The target surface covered by this nanobody is largely helical, mixing hydrophobic side chains with charged ones. It belongs to a helix-turn-helix motif protein from Cyanobacteriota. All structures and binding outcomes here come from computation, and none from measurement.

Target sequence: MTLTLNKENYLRLLKETKIIPKIIETEEEYREYLAVTENLMAKKNQRTLEETTLFRLLVRLVEDYEEKFFNLGDWSDLPPHEILQHLVESSGMTENDLQEVISSDGELIGNLLNGQLAISFEQAQKLGTYFKVSPSLFCPS

Starting nanobody: QVQLQESGGGLVQPGGSLRLSCAASGTKRPPLTMGWYRQAPGKERELVASISRRGFTDYAESVEGRFTISRDNVKNTLYLQMNSLKPEDTAMYYCRDVNRNSWGQGTQVTVSS

Computed backbone of the complex, before any changes:
Amino acid sequence: MTLTLNKENYLRLLKETKIIPKIIETEEEYREYLAVTENLMAKKNQRTLEETTLFRLLVRLVEDYEEKFFNLGDWSDLPPHEILQHLVESSGMTENDLQEVISSDGELIGNLLNGQLAISFEQAQKLGTYFKVSPSLFCPS
Amino acid sequence: QVQLQESGGGLVQPGGSLRLSCAASGTKRPPLTMGWYRQAPGKERELVASISRRGFTDYAESVEGRFTISRDNVKNTLYLQMNSLKPEDTAMYYCRDVNRNSWGQGTQVTVSS
């Protein structure tokens, strides 16, 4: 049995989530689309067909923005602090969010972001877990 | 070029479990969305489960609650934990890097009493 997408329900969902289906072009759009994607993920097997359809679209759009942010090729060719800057900016993190991941010391966070201080192995592990990427991006061995 | 190698298939009784693995090589960064697909004889290849690099998952209705997809971005390895296996799960299982449209060679899963 194949369920058919209900147009009126899908349009209602777009209104409720305030999603305008388009390629993500700004950091603000990225944060908004990511938040809706996270909310739909949390519903797991309770999603309607329309919600699953939107979820699948948003995952693609979010990943497209993330890859284009690093559109110069492999991340391992960038300095660790530049990789961190890009992930923070593309994720829409606040300073408080990054402090919760690494350290409450704001001067330390600033020095890690501008490259004045190297990212430690422990910090790289925390960042890798948070961003779901290899810690070696932040602390090449 | 991403290269994908599946493993972990085999023969198992109904109700049993298997864990499939897929090693991704030829890339310095973790792939984007990856997925497990399956193809039973005489049928078209179908999506079983997918997982984005950030961990967003999606499952076919027929496997929801029984199968769990996961990934290790440090090892660039994709997993599929298959519990409560049924004869209708019998198929060749393929790993896919969705955005590059790259496929592994497949691993056979056979559920038979």

Numbering runs sequentially along each chain, without an antibody numbering scheme. Every change is in the binder, and each candidate is compared with the template, the best design so far.

## Candidate 1

Q: Binder Thr33 (CDR1) and Arg53 (CDR2) hydrogen-bond to target Glu63, while Gly55 (CDR2) grazes target Met41. Does Thr33Val/Arg53Thr/Gly55Tyr increase predicted binding, decrease it or leave it unchanged?

A: Predicted binding decreases, and no reliable pose emerges. Valine lacks threonine's hydroxyl and tyrosine needs far more room than glycine, but no single change can be blamed.

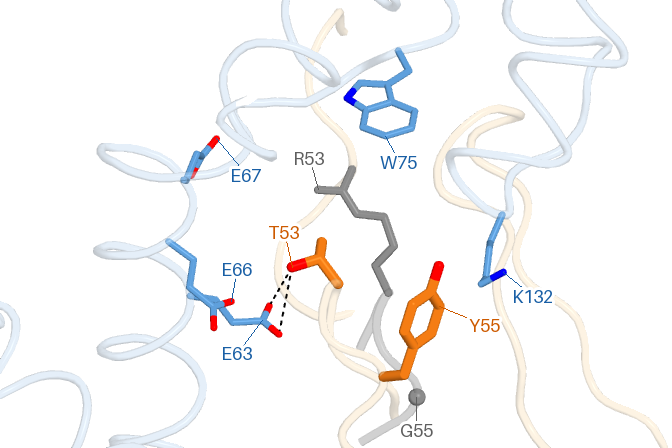
Arg53Thr and Gly55Tyr near target Glu63, Glu66, Glu67, Trp75 and Lys132, with old side chains gray, new ones orange and target residues blue. Throughout, dashed lines are the polar contacts of just the one model drawn; the text counts only contacts that most of the models share.

## Candidate 2

Q: Binder Phe56 (CDR2) nestles among target Leu34, Thr37, Glu38, Met41, Phe55 and Val59. Binder Gly55 skims Met41, and Asn99 (CDR3) brushes target Arg60 and Glu63. Would Gly55Asp/Phe56Tyr/Asn99Leu be a stronger or weaker candidate?

A: Weaker, the prediction suggests, and its placement is uncertain. A new charge and hydroxyl may suit this largely hydrophobic patch poorly, though the changes are not tested separately.

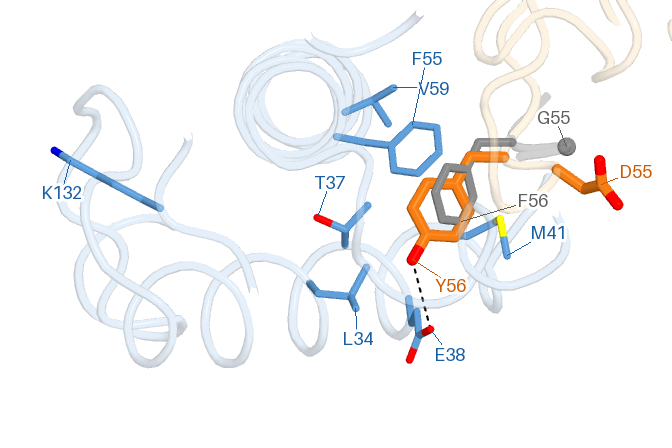
Phe56Tyr and Gly55Asp with target Leu34, Thr37, Glu38, Met41, Phe55, Val59 and Lys132.

## Candidate 3

Q: Binder Pro31 (CDR1) has no stable contact, Arg53 makes a backbone hydrogen bond to target Glu63, and Asn99 lightly meets target Arg60 and Glu63. Is Pro31Ile/Arg53Trp/Asn99Arg better, worse or the same as the template?

A: Far better, as modelled, and it becomes the template. Trp53 keeps the Glu63 bond, lies against target Glu66, Phe70, Phe131 and Lys132, and hydrogen-bonds to the Lys132 backbone. Arg99 forms salt bridges with target Asp64 and Glu67, while binder Arg29 loses its bridge to Glu67. Ile31 makes no lasting contact. Aromatic burial and charge pairing plausibly share the credit.

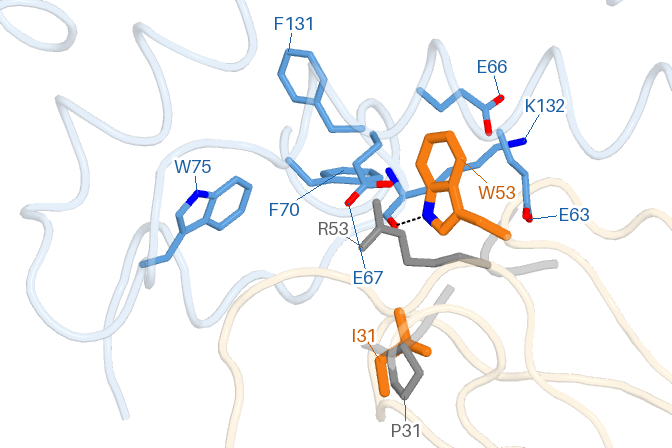
Arg53Trp and Pro31Ile with target Glu63, Glu66, Glu67, Phe70, Trp75, Phe131 and Lys132.

## Candidate 4

Q: Binder Thr33 hydrogen-bonds to target Glu63, Trp53 spans target Glu66, Phe70, Phe131 and Lys132, and Gly55 grazes Met41. Would you expect Thr33Leu/Trp53Phe/Gly55Ser to loosen the binder's hold?

A: Yes, the predicted hold loosens. Leu33 reaches target Arg60 but keeps only the backbone bond to Glu63. Phe53 loses Glu66, Phe131 and the bond to the Lys132 backbone, while Ser55 still just skims Met41. Fewer hydrogen bonds and a smaller ring may both matter.

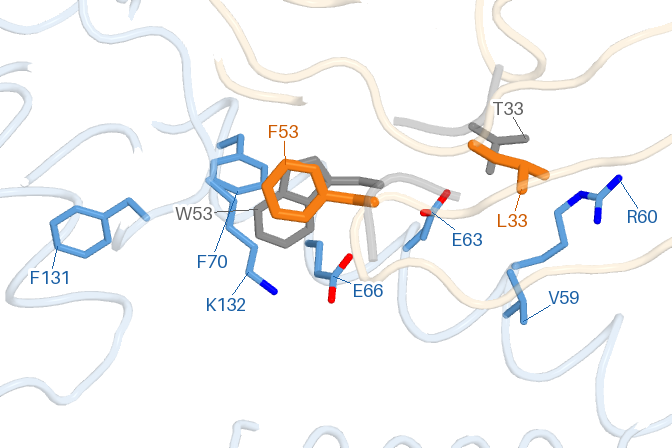
Trp53Phe and Thr33Leu with target Val59, Arg60, Glu63, Glu66, Phe70, Phe131 and Lys132.

## Candidate 5

Q: Binder Tyr59, in CDR2, has no consistent contact with the target. Does Tyr59Asp improve binding?

A: Yes, predicted binding improves, and Asp59 joins the template. It forms a salt bridge with target Lys44. That charge pair apparently outweighs the loss of backbone hydrogen bonds from binder Arg29 to target Phe70 and from Trp53 to Glu63.

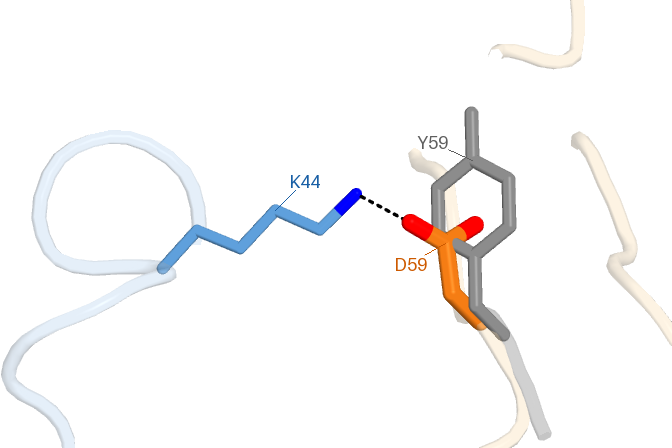
Tyr59Asp with target Lys44.

## Candidate 6

Q: Binder Phe56 sits among target Leu34, Thr37, Glu38, Met41, Phe55 and Val59. How would you classify binding after Phe56Ala: increased, decreased or unchanged?

A: Greatly decreased, by prediction. Ala56 reaches only Phe55, and binder Thr57 loses contact with Met41. A methyl group probably leaves empty much of the pocket that the ring fills.

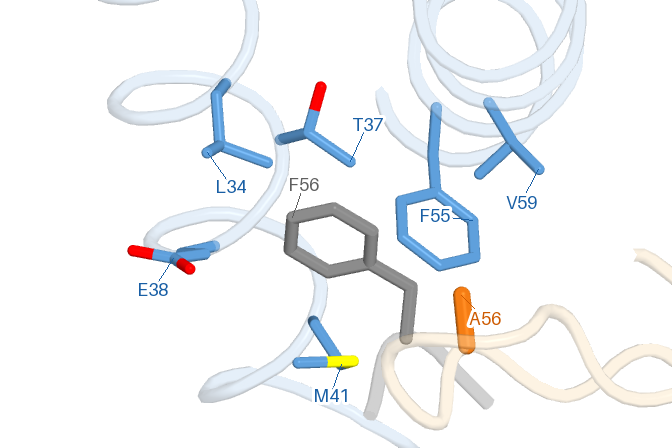
Phe56Ala with target Leu34, Thr37, Glu38, Met41, Phe55 and Val59.

## Candidate 7

Q: Binder Ser52, in CDR2, only brushes target Val59 and Glu63. Would Ser52Gly make a stronger or weaker candidate?

A: Much weaker, the model suggests. Gly52 skims Glu63 alone, and hydrogen bonds vanish elsewhere, from binder Arg29 to target Asn71 and from the Thr33 backbone to Glu63. Serine may hold the loops in shape in a way that flexible glycine cannot.

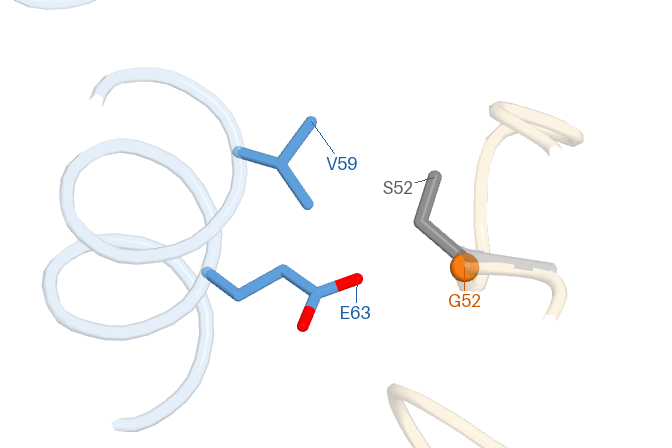
Ser52Gly with target Val59 and Glu63.

## Candidate 8

Q: Binder Pro30 (CDR1) rests on target Phe70, Trp75 and Val133, Trp53 meets Glu66 and Phe70, and Asn101 (CDR3) has no regular partner. Is Pro30Arg/Trp53Phe/Asn101Asp better, worse or the same?

A: Worse, as computed. Arg30 keeps only Phe70. Phe53 shifts to target Lys132 and Val133, with a backbone bond to Glu63, and Asp101 finds no steady partner. Binder Leu32 also leaves Phe70, so poorer coverage of this hydrophobic area is a plausible cause.

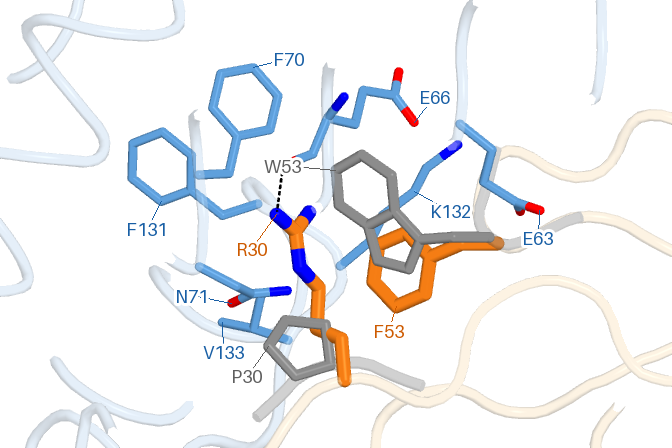
Trp53Phe and Pro30Arg with target Glu63, Glu66, Phe70, Asn71, Phe131, Lys132 and Val133.

## Candidate 9

Q: Binder Arg29 (CDR1) hydrogen-bonds to target Asn71 and the Gly73 backbone and leans on Trp75. Pro30 meets target Phe70, Trp75 and Val133. Arg54 (CDR2) bonds to target Tyr30, touches Leu34 and pairs with Glu66. Would Arg29Phe/Pro30Val/Arg54Gln loosen the hold?

A: No, the predicted hold tightens, and all three changes enter the template. Gln54 retains Leu34 and hydrogen-bonds to Tyr30, Glu66 and Lys132. Val30 keeps Phe70 and Val133, Phe29 grazes target Leu137, and binder Lys28 gains a bond to the target's Cys139 backbone. An amide both donates and accepts hydrogen bonds, which may suit these mixed charges, though its contribution is not isolated.

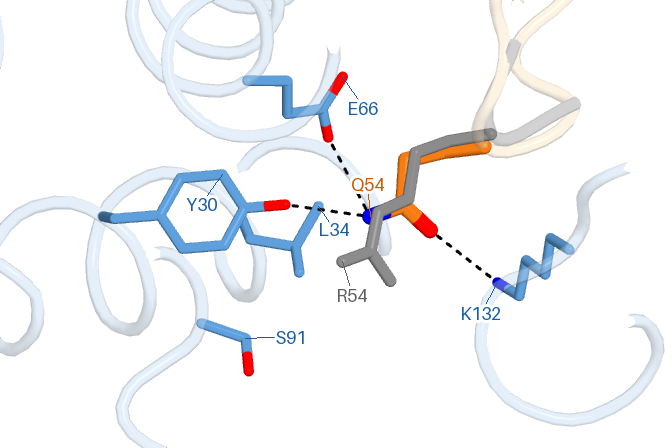
Arg54Gln with target Tyr30, Leu34, Glu66, Ser91 and Lys132.

## Candidate 10

Q: Binder Asp58, in CDR2, lies against target Arg56 and forms a salt bridge with it. Does Asp58Asn improve binding?

A: No, it is predicted to be roughly neutral, so Asp58 stays. Asn58 still lies against Arg56 and now hydrogen-bonds to it. A similarly shaped polar group seems sufficient here, even without the charge.

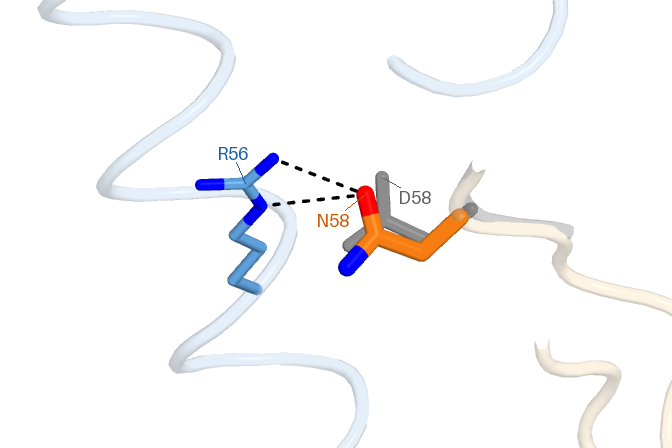
Asp58Asn with target Arg56.

## Candidate 11

Q: Binder Lys28 (CDR1) runs along target Trp75, Ser76, Ile83 and Leu137 and hydrogen-bonds to the Cys139 backbone. Is binding increased, decreased or unchanged by Lys28Trp?

A: Sharply decreased in the prediction. Trp28 touches Ser76, Leu137 and Pro140 but loses Trp75, Ile83 and the Cys139 bond. Lysine's slender chain and polar tip probably fit where a rigid double ring cannot.

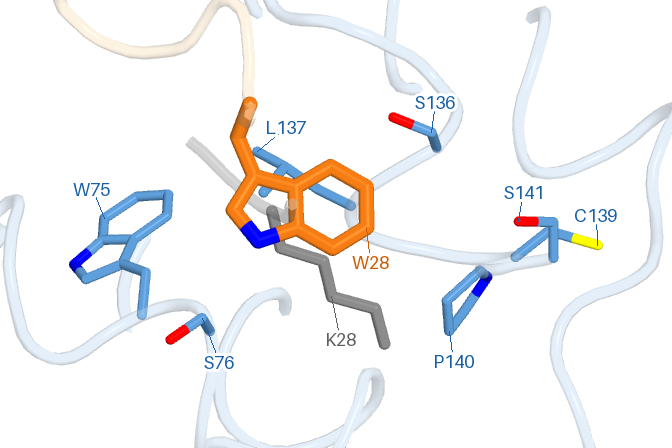
Lys28Trp with target Trp75, Ser76, Ser136, Leu137, Cys139, Pro140 and Ser141.

## Candidate 12

Q: Binder Val30 sits against target Phe70 and Val133. Would Val30Arg be a stronger or weaker candidate?

A: Far weaker, it seems from the prediction, with no trustworthy pose. Compact, nonpolar proline and valine both serve here, whereas arginine also features in the weaker candidate 8. Its long, charged side chain likely suits these hydrophobic neighbours poorly.

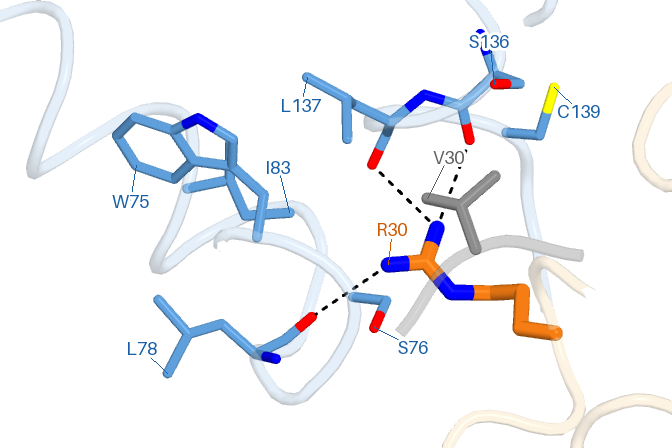
Val30Arg with target Trp75, Ser76, Leu78, Ile83, Ser136, Leu137 and Cys139.

## Candidate 13

Q: Binder Phe56 occupies the pocket lined by target Leu34, Thr37, Glu38, Met41, Phe55 and Val59. Is Phe56His better, worse or the same as the template?

A: Predicted to be far worse, and the binder cannot be placed with confidence. Histidine keeps a ring but is smaller and more polar. Together with the alanine and tyrosine variants, this suggests that the pocket prefers a large, wholly nonpolar side chain.

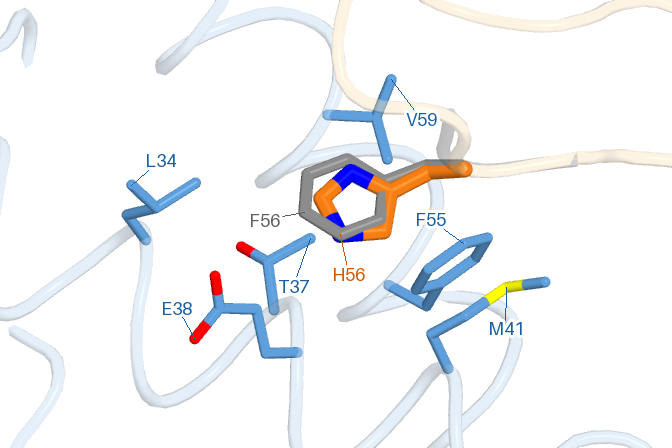
Phe56His, laid onto the earlier design's pose, with target Leu34, Thr37, Glu38, Met41, Phe55 and Val59.

## Candidate 14

Q: Binder Gly55 grazes target Met41, while Thr57 (CDR2) rests on Met41 and hydrogen-bonds to Lys44. Arg99 contacts target Glu63, Glu67 and Leu72, forming a salt bridge with Glu67. Would you expect Gly55Thr/Thr57Ser/Arg99Leu to loosen the hold?

A: Yes, the modelled hold loosens greatly, and no dependable pose results. Leucine cannot pair with Glu67, serine lacks threonine's methyl, and threonine may crowd position 55. Any of these could contribute.

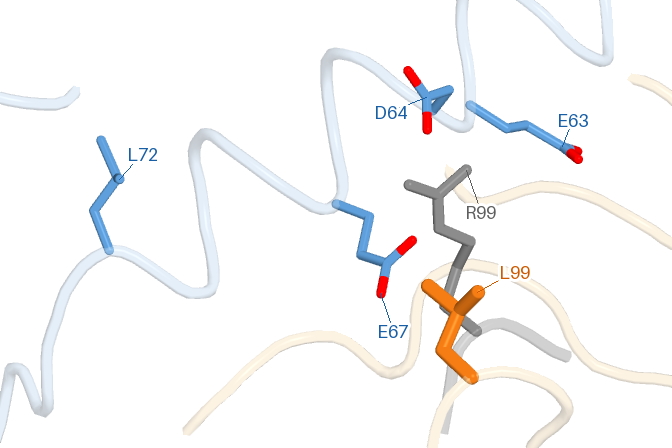
Arg99Leu with target Glu63, Asp64, Glu67 and Leu72.

## Candidate 15

Q: Binder Phe29 brushes target Leu137, and Leu32 (CDR1) lies over Glu63, Glu67 and Phe70. Trp53 contacts target Glu66, Phe70 and Lys132, bonding to the Lys132 backbone. Does Phe29Arg/Leu32Gly/Trp53Tyr improve binding?

A: No, predicted binding is much worse. Arg29 meets target Asn71, Gly32 only skims Glu63, and Tyr53 lies against Lys132 and Val133, bonding to the Val133 backbone. Binder Lys28 loses Leu137 and Cys139. Neither position 32 nor 53 now covers Phe70, which may explain part of the drop.

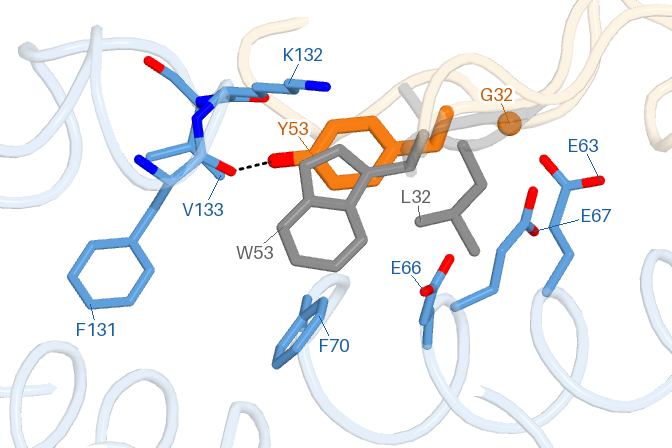
Trp53Tyr and Leu32Gly with target Glu63, Glu66, Glu67, Phe70, Phe131, Lys132 and Val133.

## Candidate 16

Q: Binder Phe29 makes only glancing contact with target Leu137. Would you classify binding after Phe29Leu as increased, decreased or unchanged?

A: Greatly decreased, as predicted, with no convincing pose. Phenylalanine's slight contact does not explain so large an effect.

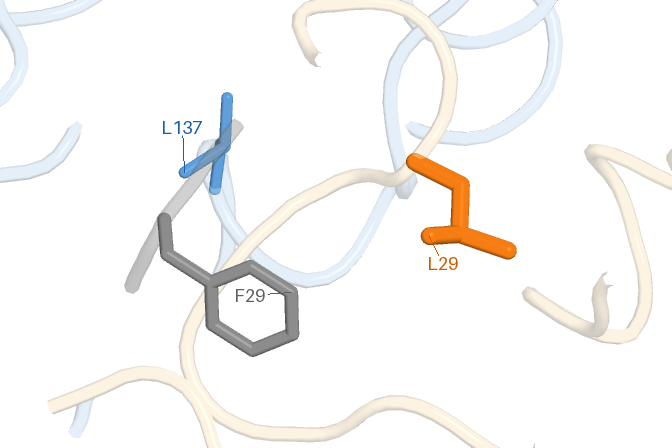
Phe29Leu, laid onto the earlier design's pose, with target Leu137.

## What the target wants

The best design is candidate 9, carrying Arg29Phe/Pro30Val/Pro31Ile/Arg53Trp/Arg54Gln/Tyr59Asp/Asn99Arg. It is predicted to bind far better than the starting nanobody, with moderate confidence in its interface.

Final sequence: QVQLQESGGGLVQPGGSLRLSCAASGTKFVILTMGWYRQAPGKERELVASISWQGFTDDAESVEGRFTISRDNVKNTLYLQMNSLKPEDTAMYYCRDVRRNSWGQGTQVTVSS

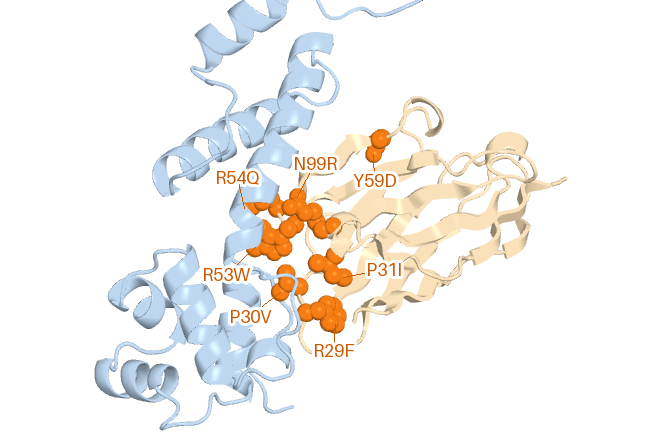
The whole final complex, with the target pale blue, the binder pale orange and side chains that differ from the start as orange spheres.

The predictions favor hydrophobic anchors on the binder: Phe56 in the pocket around target Leu34, Met41 and Phe55, and Trp53, Leu32 and a compact nonpolar residue at 30 around target Phe70. Slender Lys28 suits the stretch from target Trp75 to Cys139.

Around these anchors they favor matched polar partners: binder Thr33 for target Glu63, Gln54 for Tyr30, Glu66 and Lys132, Arg99 for Glu67, Asp59 for Lys44, and aspartate or asparagine at 58 for Arg56. Support for positions 32, 33, 53, 54 and 99 comes only from combined changes.

They disfavor a smaller or more polar residue at binder position 56, arginine at 30 and tryptophan at 28. Replacing Gly55 also looks risky, though it is never tested alone. Ser52 and Phe29 are best kept despite their light contacts, since glycine at 52 and leucine at 29 each bring a large predicted loss.